The starting design is an antibody Fv, made of a VH and a VL domain, directed against ABC-three component system middle component 8 from Commensalibacter.

Target sequence: MLIPTKQTNPDWTVLNIVLLLLKLLKSERLVDFDHINEHVKNRLPECEPLVLSALDFLYLFDKVEYYQETDQIEYKGK

Starting design: VH: QVQLLQSGAELVRPGSSVKISCKASGYTFTSYAMHWVKQRPGQGLEWIGQIRPSNGNAHYNGNFRDKATLTADKSSSTAYMHLSSLTSEDSAVYFCARSIRKIQAFEYWGQGTLVTVSA VL: DIQMTQSPASLSVSVGETVTITCRASENIRDLLIWYQQKQGKSPQLLVYAASNLEDGVPSRFSGSGSGTQYSLKINSLQSEDFGSYYCQHRHKGTATFGAGTKLEIK

Here is the predicted structure of the unmutated complex.
Amino acid sequence: MLIPTKQTNPDWTVLNIVLLLLKLLKSERLVDFDHINEHVKNRLPECEPLVLSALDFLYLFDKVEYYQETDQIEYKGK
Amino acid sequence: QVQLLQSGAELVRPGSSVKISCKASGYTFTSYAMHWVKQRPGQGLEWIGQIRPSNGNAHYNGNFRDKATLTADKSSSTAYMHLSSLTSEDSAVYFCARSIRKIQAFEYWGQGTLVTVSA
Amino acid sequence: DIQMTQSPASLSVSVGETVTITCRASENIRDLLIWYQQKQGKSPQLLVYAASNLEDGVPSRFSGSGSGTQYSLKINSLQSEDFGSYYCQHRHKGTATFGAGTKLEIK
Repeated sequence: MLIPTKQTNPDWTVLNIVLLLLKLLKSERLVDFDHINEHVKNRLPECEPLVLSALDFLYLFDKVEYYQETDQIEYKGK
Repeated sequence: QVQLLQSGAELVRPGSSVKISCKASGYTFTSYAMHWVKQRPGQGLEWIGQIRPSNGNAHYNGNFRDKATLTADKSSSTAYMHLSSLTSEDSAVYFCARSIRKIQAFEYWGQGTLVTVSA
Repeated sequence: DIQMTQSPASLSVSVGETVTITCRASENIRDLLIWYQQKQGKSPQLLVYAASNLEDGVPSRFSGSGSGTQYSLKINSLQSEDFGSYYCQHRHKGTATFGAGTKLEIK
């Protein structure tokens, strides 16, 4: 859980979204982008604008693959 | 309860077209992709494609790219498949199916719509 | 495109026997494999997802296994309600190709 402050550090917020998404992706393996947005909105609503940053982080570390034609994300990790 | 109710059987002539509907209820229509599947009599299942109701984007099996057009109406929670230039090869039962958050497996299926193309 | 080769095409077996159906993918599909059962005149029903996870309400006599390019569905102690058709499907790379199916018939 994020430590709530008036000025939450954006790096902590992105890291918390990454951890939330990893749990989702490991469980579901192939996830609609809409479901990722909804998942974050329901649990960390103030963090919705940072979802793409969290996904970029996961992509950079080769944990996900994005399929543009179906707008889906596949978990590539173990 | 999630339900997918398809339009009734169609008897059509070769060269014509048909539009099949799949009305969804019991869930948020825009949150899940809708898939279409063909099954000829006594034959296996063949994936036609998917439509994403949230943005209207469709992706097709290459074998159906020139045959099927998928659309969705958010206001009526209804997905549609238009089949063009019908031949006897298009005579089949057509299913709609909704994916779920278990590797996008198809848990919910419509009852099927029989299309018969008769010369 | 990822091809799915399902075998056998049909089986004639007796109640109480153990049956194994196989599905081979043309490339590694990373366990994104699904098994469906279809009774005559009915819509398909989900049995197994992600190669080995049994859908809720599916009897424990069904089991899925495999990895990479080779997957199997096993039915232990076959019951009369298990006759019908079985299909594998992959969901790797966002597409959804089915195997050709296996018809399971009473001997």

All structures and outcomes here are computational predictions, and none has been confirmed by experiment. Residues are numbered sequentially along each chain, not by an antibody numbering scheme. Binder residues carry the label VH or VL, and unlabelled residues belong to the target.

The Fv sits across the target's strands and the neighbouring loops and helices. CDR-H3 follows the stretch from Glu28 to Leu30, while CDR-H1 meets His35 and CDR-H2 reaches Asp32, Asp34, Glu69 and Thr70. CDR-L1 lies over Arg29, Glu74 and Lys76, and CDR-L3 touches Leu30, Tyr67 and Glu74. Each trial is compared with the parent sequence, meaning the best design up to that point.

## Trial 1: VH I103V

With VH I103V in CDR-H3, the design is predicted to bind more tightly. VH Ile103 forms a main-chain hydrogen bond with Glu28 and rests against Arg29. Valine, also β-branched but one carbon smaller, keeps the hydrogen bond and loses the Arg29 contact in this model. The hydrogen bond from VH His59 to Glu69 also disappears. These losses do not explain the gain. The swap is carried forward.

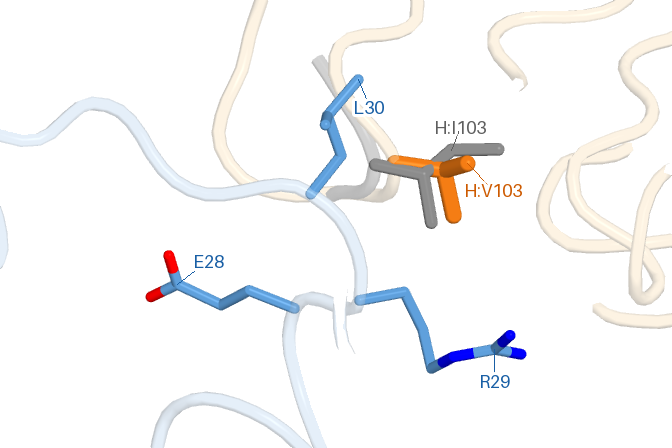
VH I103V beside target Glu28, Arg29 and Leu30, with the old side chain in gray, the new one in orange and target residues in blue. Dashes in these pictures mark polar contacts in a single prediction; a bond that most other predictions lack is treated as absent in the text.

## Trial 2: VH R101F

VH R101F, also in CDR-H3, is predicted to be harmful. In the parent sequence, VH Arg101 lies against Glu28 and His35, hydrogen-bonds to His35 and forms a salt bridge with Glu38. Phenylalanine still touches Glu28 and His35 but can make neither polar interaction. New contacts elsewhere, including a salt bridge from VH Arg52 to Asp34, do not make up the difference. This acidic patch seems to need charge or hydrogen bonding as well as bulk, and the arginine stays.

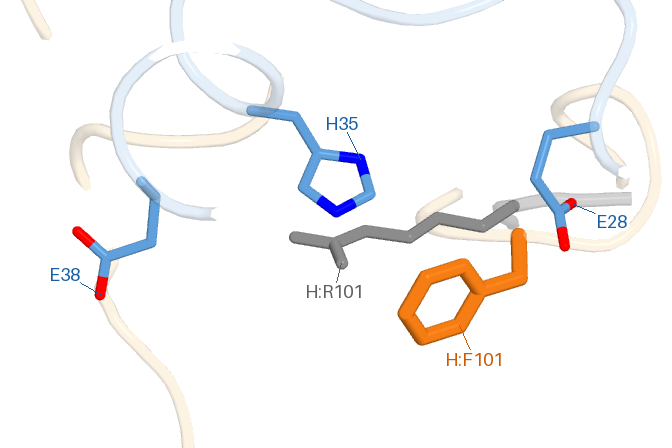
VH R101F with target Glu28, His35 and Glu38.

## Trial 3: VL G94A

The variant carrying VL G94A in CDR-L3 is predicted to bind more tightly. VL Gly94 only grazes Leu30, Tyr67, Thr70 and Gln72, whereas the alanine methyl group settles against Tyr67 and Thr70. The backbone of neighbouring VL Lys93 gains a hydrogen bond to Tyr67. Farther off, VL Arg30 loses its hydrogen bond to the Lys76 backbone, and its charge now lies near Lys76 instead of Arg29. The methyl group probably fills a small gap and may also steady the loop. The swap joins the parent sequence.

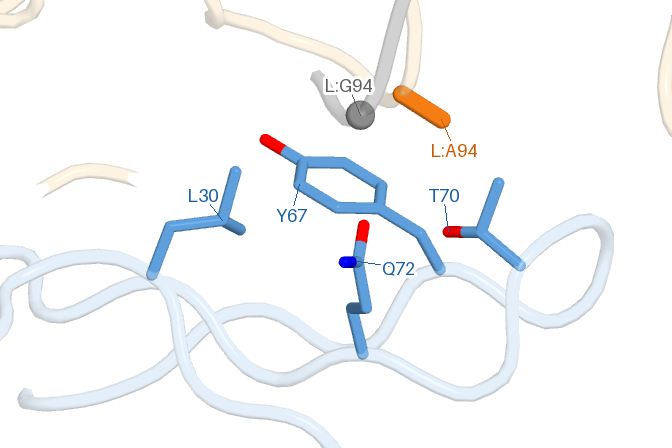
VL G94A among target Leu30, Tyr67, Thr70 and Gln72.

## Trial 4: VL R91S

VL R91S in CDR-L3 is predicted to be very harmful. The long side chain of VL Arg91 lies against Leu30, which serine hardly reaches. The effect spreads to other residues: VH Gln104 trades its hydrogen bond to the Leu30 backbone for one to Gln72, and the hydrogen bonds from VH Arg101 to His35 and from VL Lys93 to Tyr67 are lost. The arginine may therefore both cover Leu30 and support the surrounding loops, and it is retained.

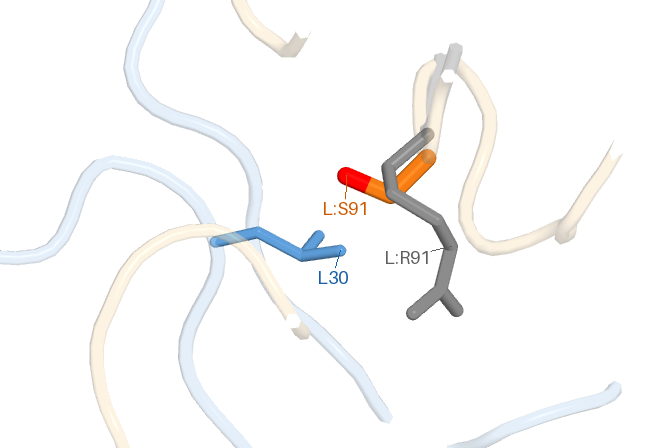
VL R91S next to target Leu30.

## Trial 5: VL R91V

With VL R91V, the Fv is predicted to bind much more weakly. Valine is hydrophobic, which should suit a leucine partner, but it too makes only a glancing contact with Leu30. The backbone hydrogen bond from VL Lys93 to Tyr67 is again lost. Hydrophobic character evidently cannot replace the reach, or perhaps the charge, of arginine, and the swap is dropped.

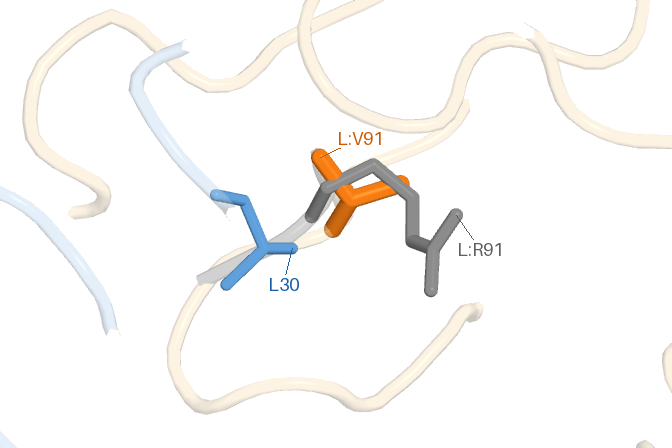
VL R91V and target Leu30.

## Trial 6: VL D31E + VL A94V

The pair VL D31E + VL A94V is predicted to be strongly harmful. In the parent sequence, VL Asp31 in CDR-L1 just brushes Arg29, and VL Ala94 fits against Tyr67 and Thr70. The variant cannot be placed reliably on the target, so its contacts are unknown. Valine may be too bulky for the space that alanine fills, but the longer acid could also be responsible. Neither swap is kept.

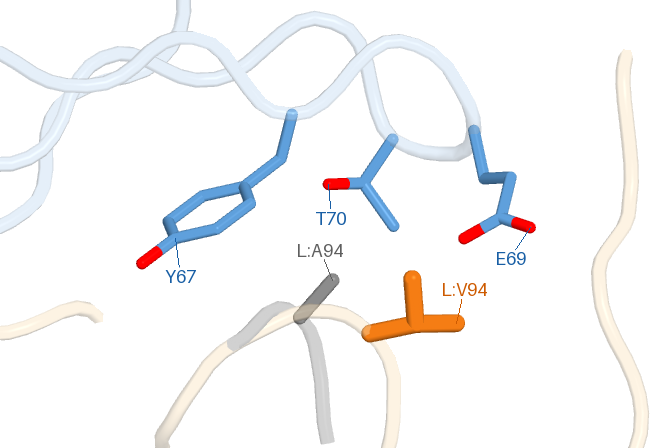
VL A94V with target Tyr67, Glu69 and Thr70.

## Trial 7: VH N55R

VH N55R in CDR-H2 is predicted to be harmless but of no benefit. VH Asn55 has no lasting contact with the target, while arginine extends to form salt bridges with Asp34 and Asp71. Such pairs at the rim of an interface may gain little, because water already solvates the charges and a flexible side chain must be held still. The parent sequence is unchanged.

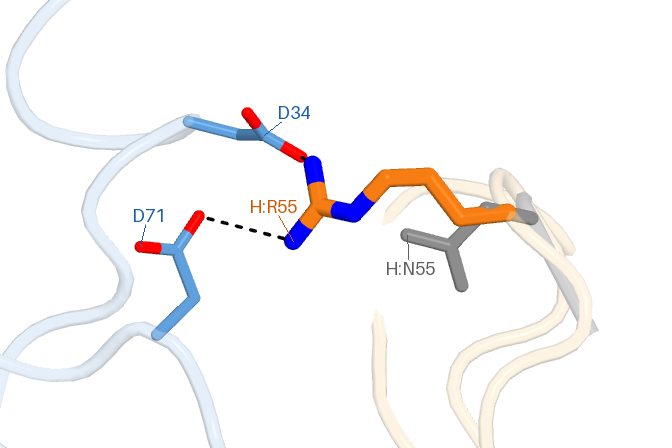
VH N55R near target Asp34 and Asp71.

## Trial 8: VH Q104Y

A design bearing VH Q104Y in CDR-H3 is predicted to bind far more weakly. VH Gln104 lies against Leu30 and hydrogen-bonds to its backbone. With tyrosine, no dependable binding arrangement emerges. A plausible reading is that the large, rigid ring neither fits this central site nor reproduces the hydrogen bond of the amide. Glutamine remains.

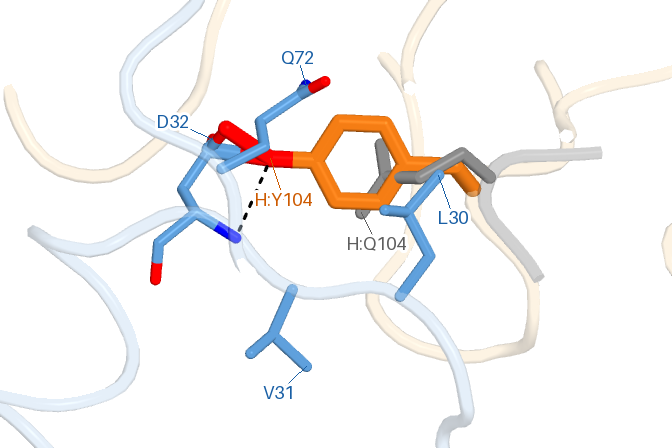
VH Q104Y with target Leu30, Val31, Asp32 and Gln72.

## Trial 9: VH E107L + VL R30N

Together, VH E107L + VL R30N are predicted to be helpful. VH position 107, in CDR-H3, makes no sustained target contact as either glutamate or leucine. In CDR-L1, VL Arg30 forms a salt bridge with Glu74 but also presses against the like-charged Lys76. Asparagine keeps the backbone hydrogen bond to Arg29 and adds hydrogen bonds to Arg29, Glu74 and the Tyr75 backbone. Meanwhile, VH Arg101 shifts its salt bridge from Glu38 to Asp32.

A neutral amide, able to both donate and accept hydrogen bonds, plausibly suits this patch of mixed charge, although this trial alone cannot divide the credit between the swaps. Both are carried forward.

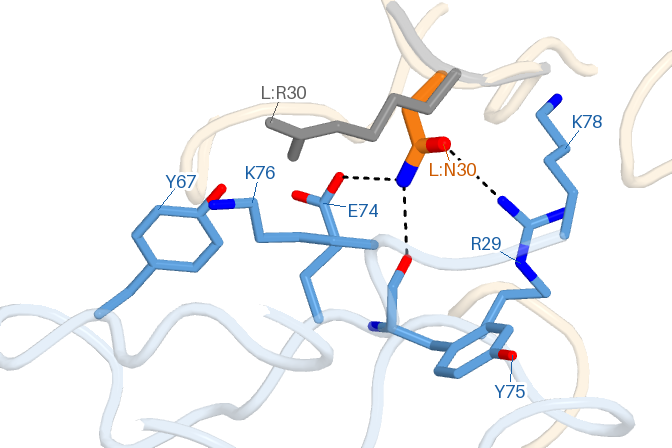
VL R30N with target Arg29, Tyr67, Glu74, Tyr75, Lys76 and Lys78.

## Trial 10: VH Q104N

After VH Q104N, the design is predicted to bind more weakly. Asparagine offers the same amide on a shorter side chain. It still touches Leu30, but hydrogen-bonds to Gln72 instead of the Leu30 backbone. VH Arg101 loses its salt bridge with Asp32, and added contacts from CDR-H1 to His35 and from VL His92 to Glu74 do not compensate. Glutamine seems to have the length needed to reach the Leu30 backbone, and it stays.

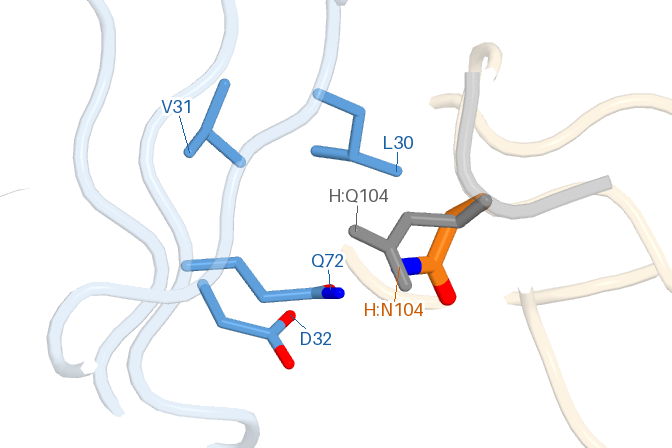
VH Q104N beside target Leu30, Val31, Asp32 and Gln72.

## Trial 11: VH S31K

VH S31K in CDR-H1 leaves predicted binding about the same. VH Ser31 makes only a faint contact with Asp32, and lysine reaches out to form a salt bridge with Glu38. As with VH N55R, an extra charge pair at the edge of the site seems to add little. The swap is not adopted.

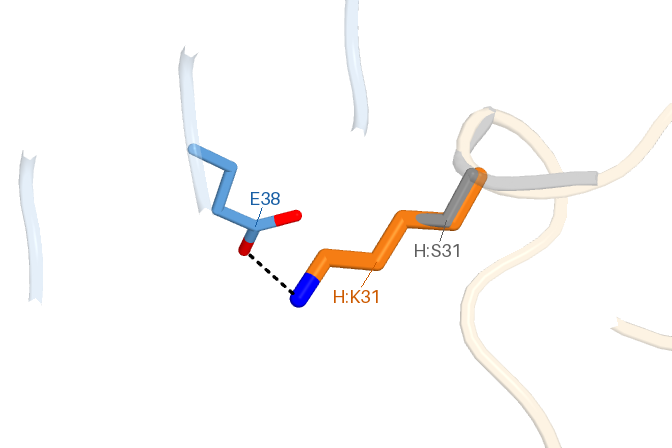
VH S31K and target Glu38.

## Trial 12: VH K102R

The swap VH K102R in CDR-H3 is predicted to be neutral. Lysine and arginine both only skim Glu28, so the exchange preserves the charge and creates no new interaction. The parent sequence keeps its lysine.

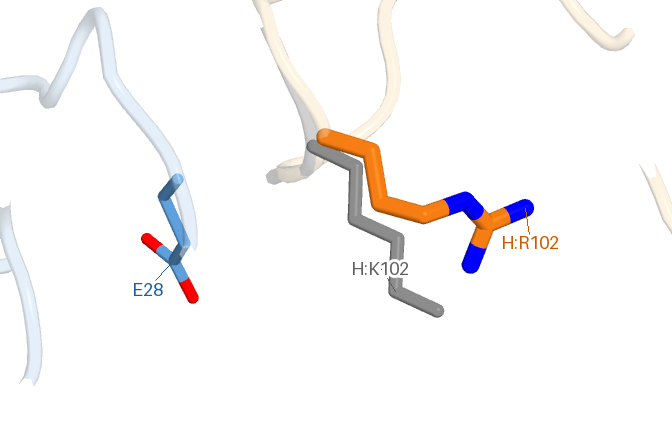
VH K102R near target Glu28.

## Trial 13: VL R91H

For VL R91H, the design is predicted to bind much more weakly. Histidine has little contact with Leu30, and the salt bridge between VH Arg101 and Asp32 is lost. Small polar, branched hydrophobic and aromatic replacements thus all give up the close contact with Leu30. All are shorter than arginine and lack its firm positive charge, so length and charge cannot be separated as causes. VL Arg91 is kept.

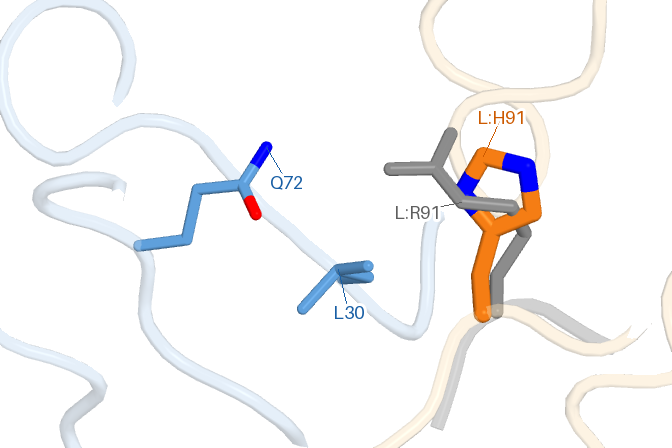
VL R91H with target Leu30 and Gln72.

## Trial 14: VL L32D

A large harmful effect is predicted for VL L32D in CDR-L1. VL Leu32 nestles against both Arg29 and Glu74. Aspartate gains a salt bridge with Arg29 but places its negative charge close to Glu74. VL Asn30 loses its hydrogen bond to Glu74, VH Arg101 its salt bridge with Asp32, and VH Val103 the contact with Arg29 that it has in the current parent sequence. Leucine probably works because it covers the hydrocarbon parts of these oppositely charged side chains without repelling either. The swap is discarded.

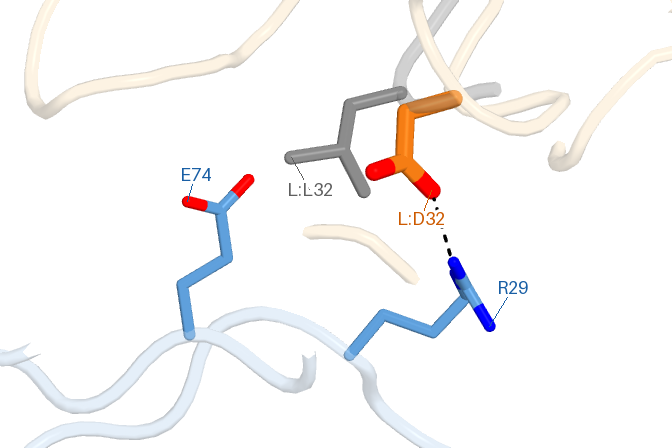
VL L32D beside target Arg29 and Glu74.

## Trial 15: VH Q104N + VL N30R

The combination VH Q104N + VL N30R is predicted to bind far more weakly. VH Asn104 again misses the Leu30 backbone, this time hydrogen-bonding to Asp32 and Gln72, and VH Arg101 loses its salt bridge with Asp32. The restored VL Arg30 pairs with Glu74 and returns to Lys76, giving up the hydrogen-bond network of the asparagine side chain. The loss exceeds that of VH Q104N alone, which suggests that VL Asn30 contributes to the gain in trial 9. Neither swap is retained.

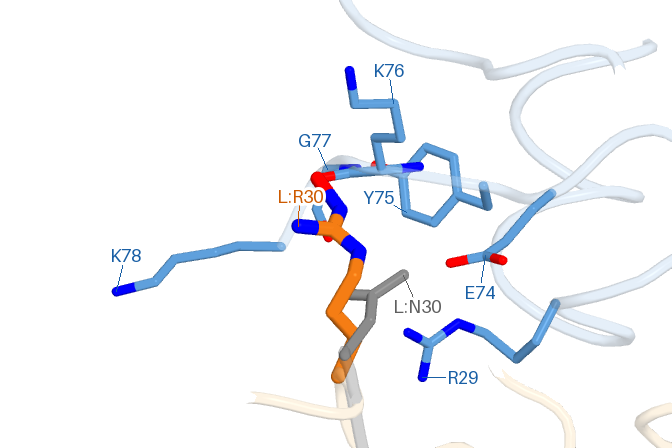
VL N30R with target Arg29, Glu74, Tyr75, Lys76, Gly77 and Lys78.

## The final design and the target's preferences

The best design overall is that of trial 9, carrying VH I103V + VH E107L + VL R30N + VL G94A. It is predicted to bind far more tightly than the starting design, and its interface is modelled with confidence.

Final design: VH: QVQLLQSGAELVRPGSSVKISCKASGYTFTSYAMHWVKQRPGQGLEWIGQIRPSNGNAHYNGNFRDKATLTADKSSSTAYMHLSSLTSEDSAVYFCARSIRKVQAFLYWGQGTLVTVSA VL: DIQMTQSPASLSVSVGETVTITCRASENINDLLIWYQQKQGKSPQLLVYAASNLEDGVPSRFSGSGSGTQYSLKINSLQSEDFGSYYCQHRHKATATFGAGTKLEIK

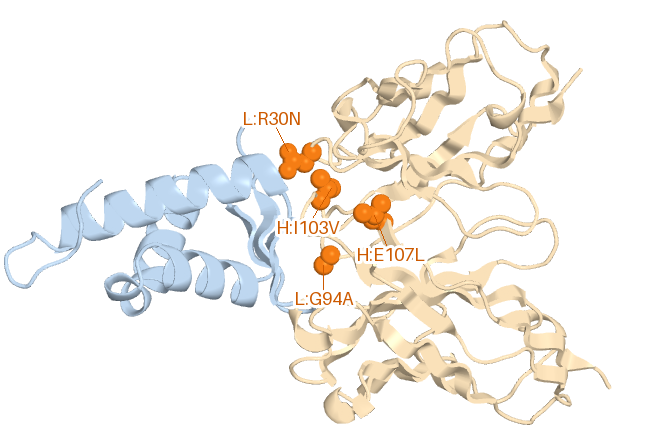
The whole final complex, with the target in pale blue, the binder in pale orange and the side chains that differ from the start as orange spheres.

The predictions favor an interface built around Leu30, with the long arginine at VL 91 covering its side chain and glutamine at VH 104 reaching its backbone. Next to this, they favor valine at VH 103, whose main chain bonds to Glu28, and arginine at VH 101 facing Glu28, Asp32 and His35. The mixed charges of Arg29, Glu74 and Lys76 appear best met by neutral residues: asparagine at VL 30 for hydrogen bonds and leucine at VL 32 for packing. At VL 94, alanine supplies a small nonpolar contact with Tyr67 and Thr70. VH Arg52 against Asp32 and VL His92 against Glu74 persist in the final model, but their importance is untested.

The predictions argue against shorter side chains at VL 91, a shorter amide or bulky ring at VH 104, an uncharged ring at VH 101 and an acid at VL 32 beside Glu74. Extra salt bridges from VH 31 or VH 55 are tolerated, but bring no predicted gain.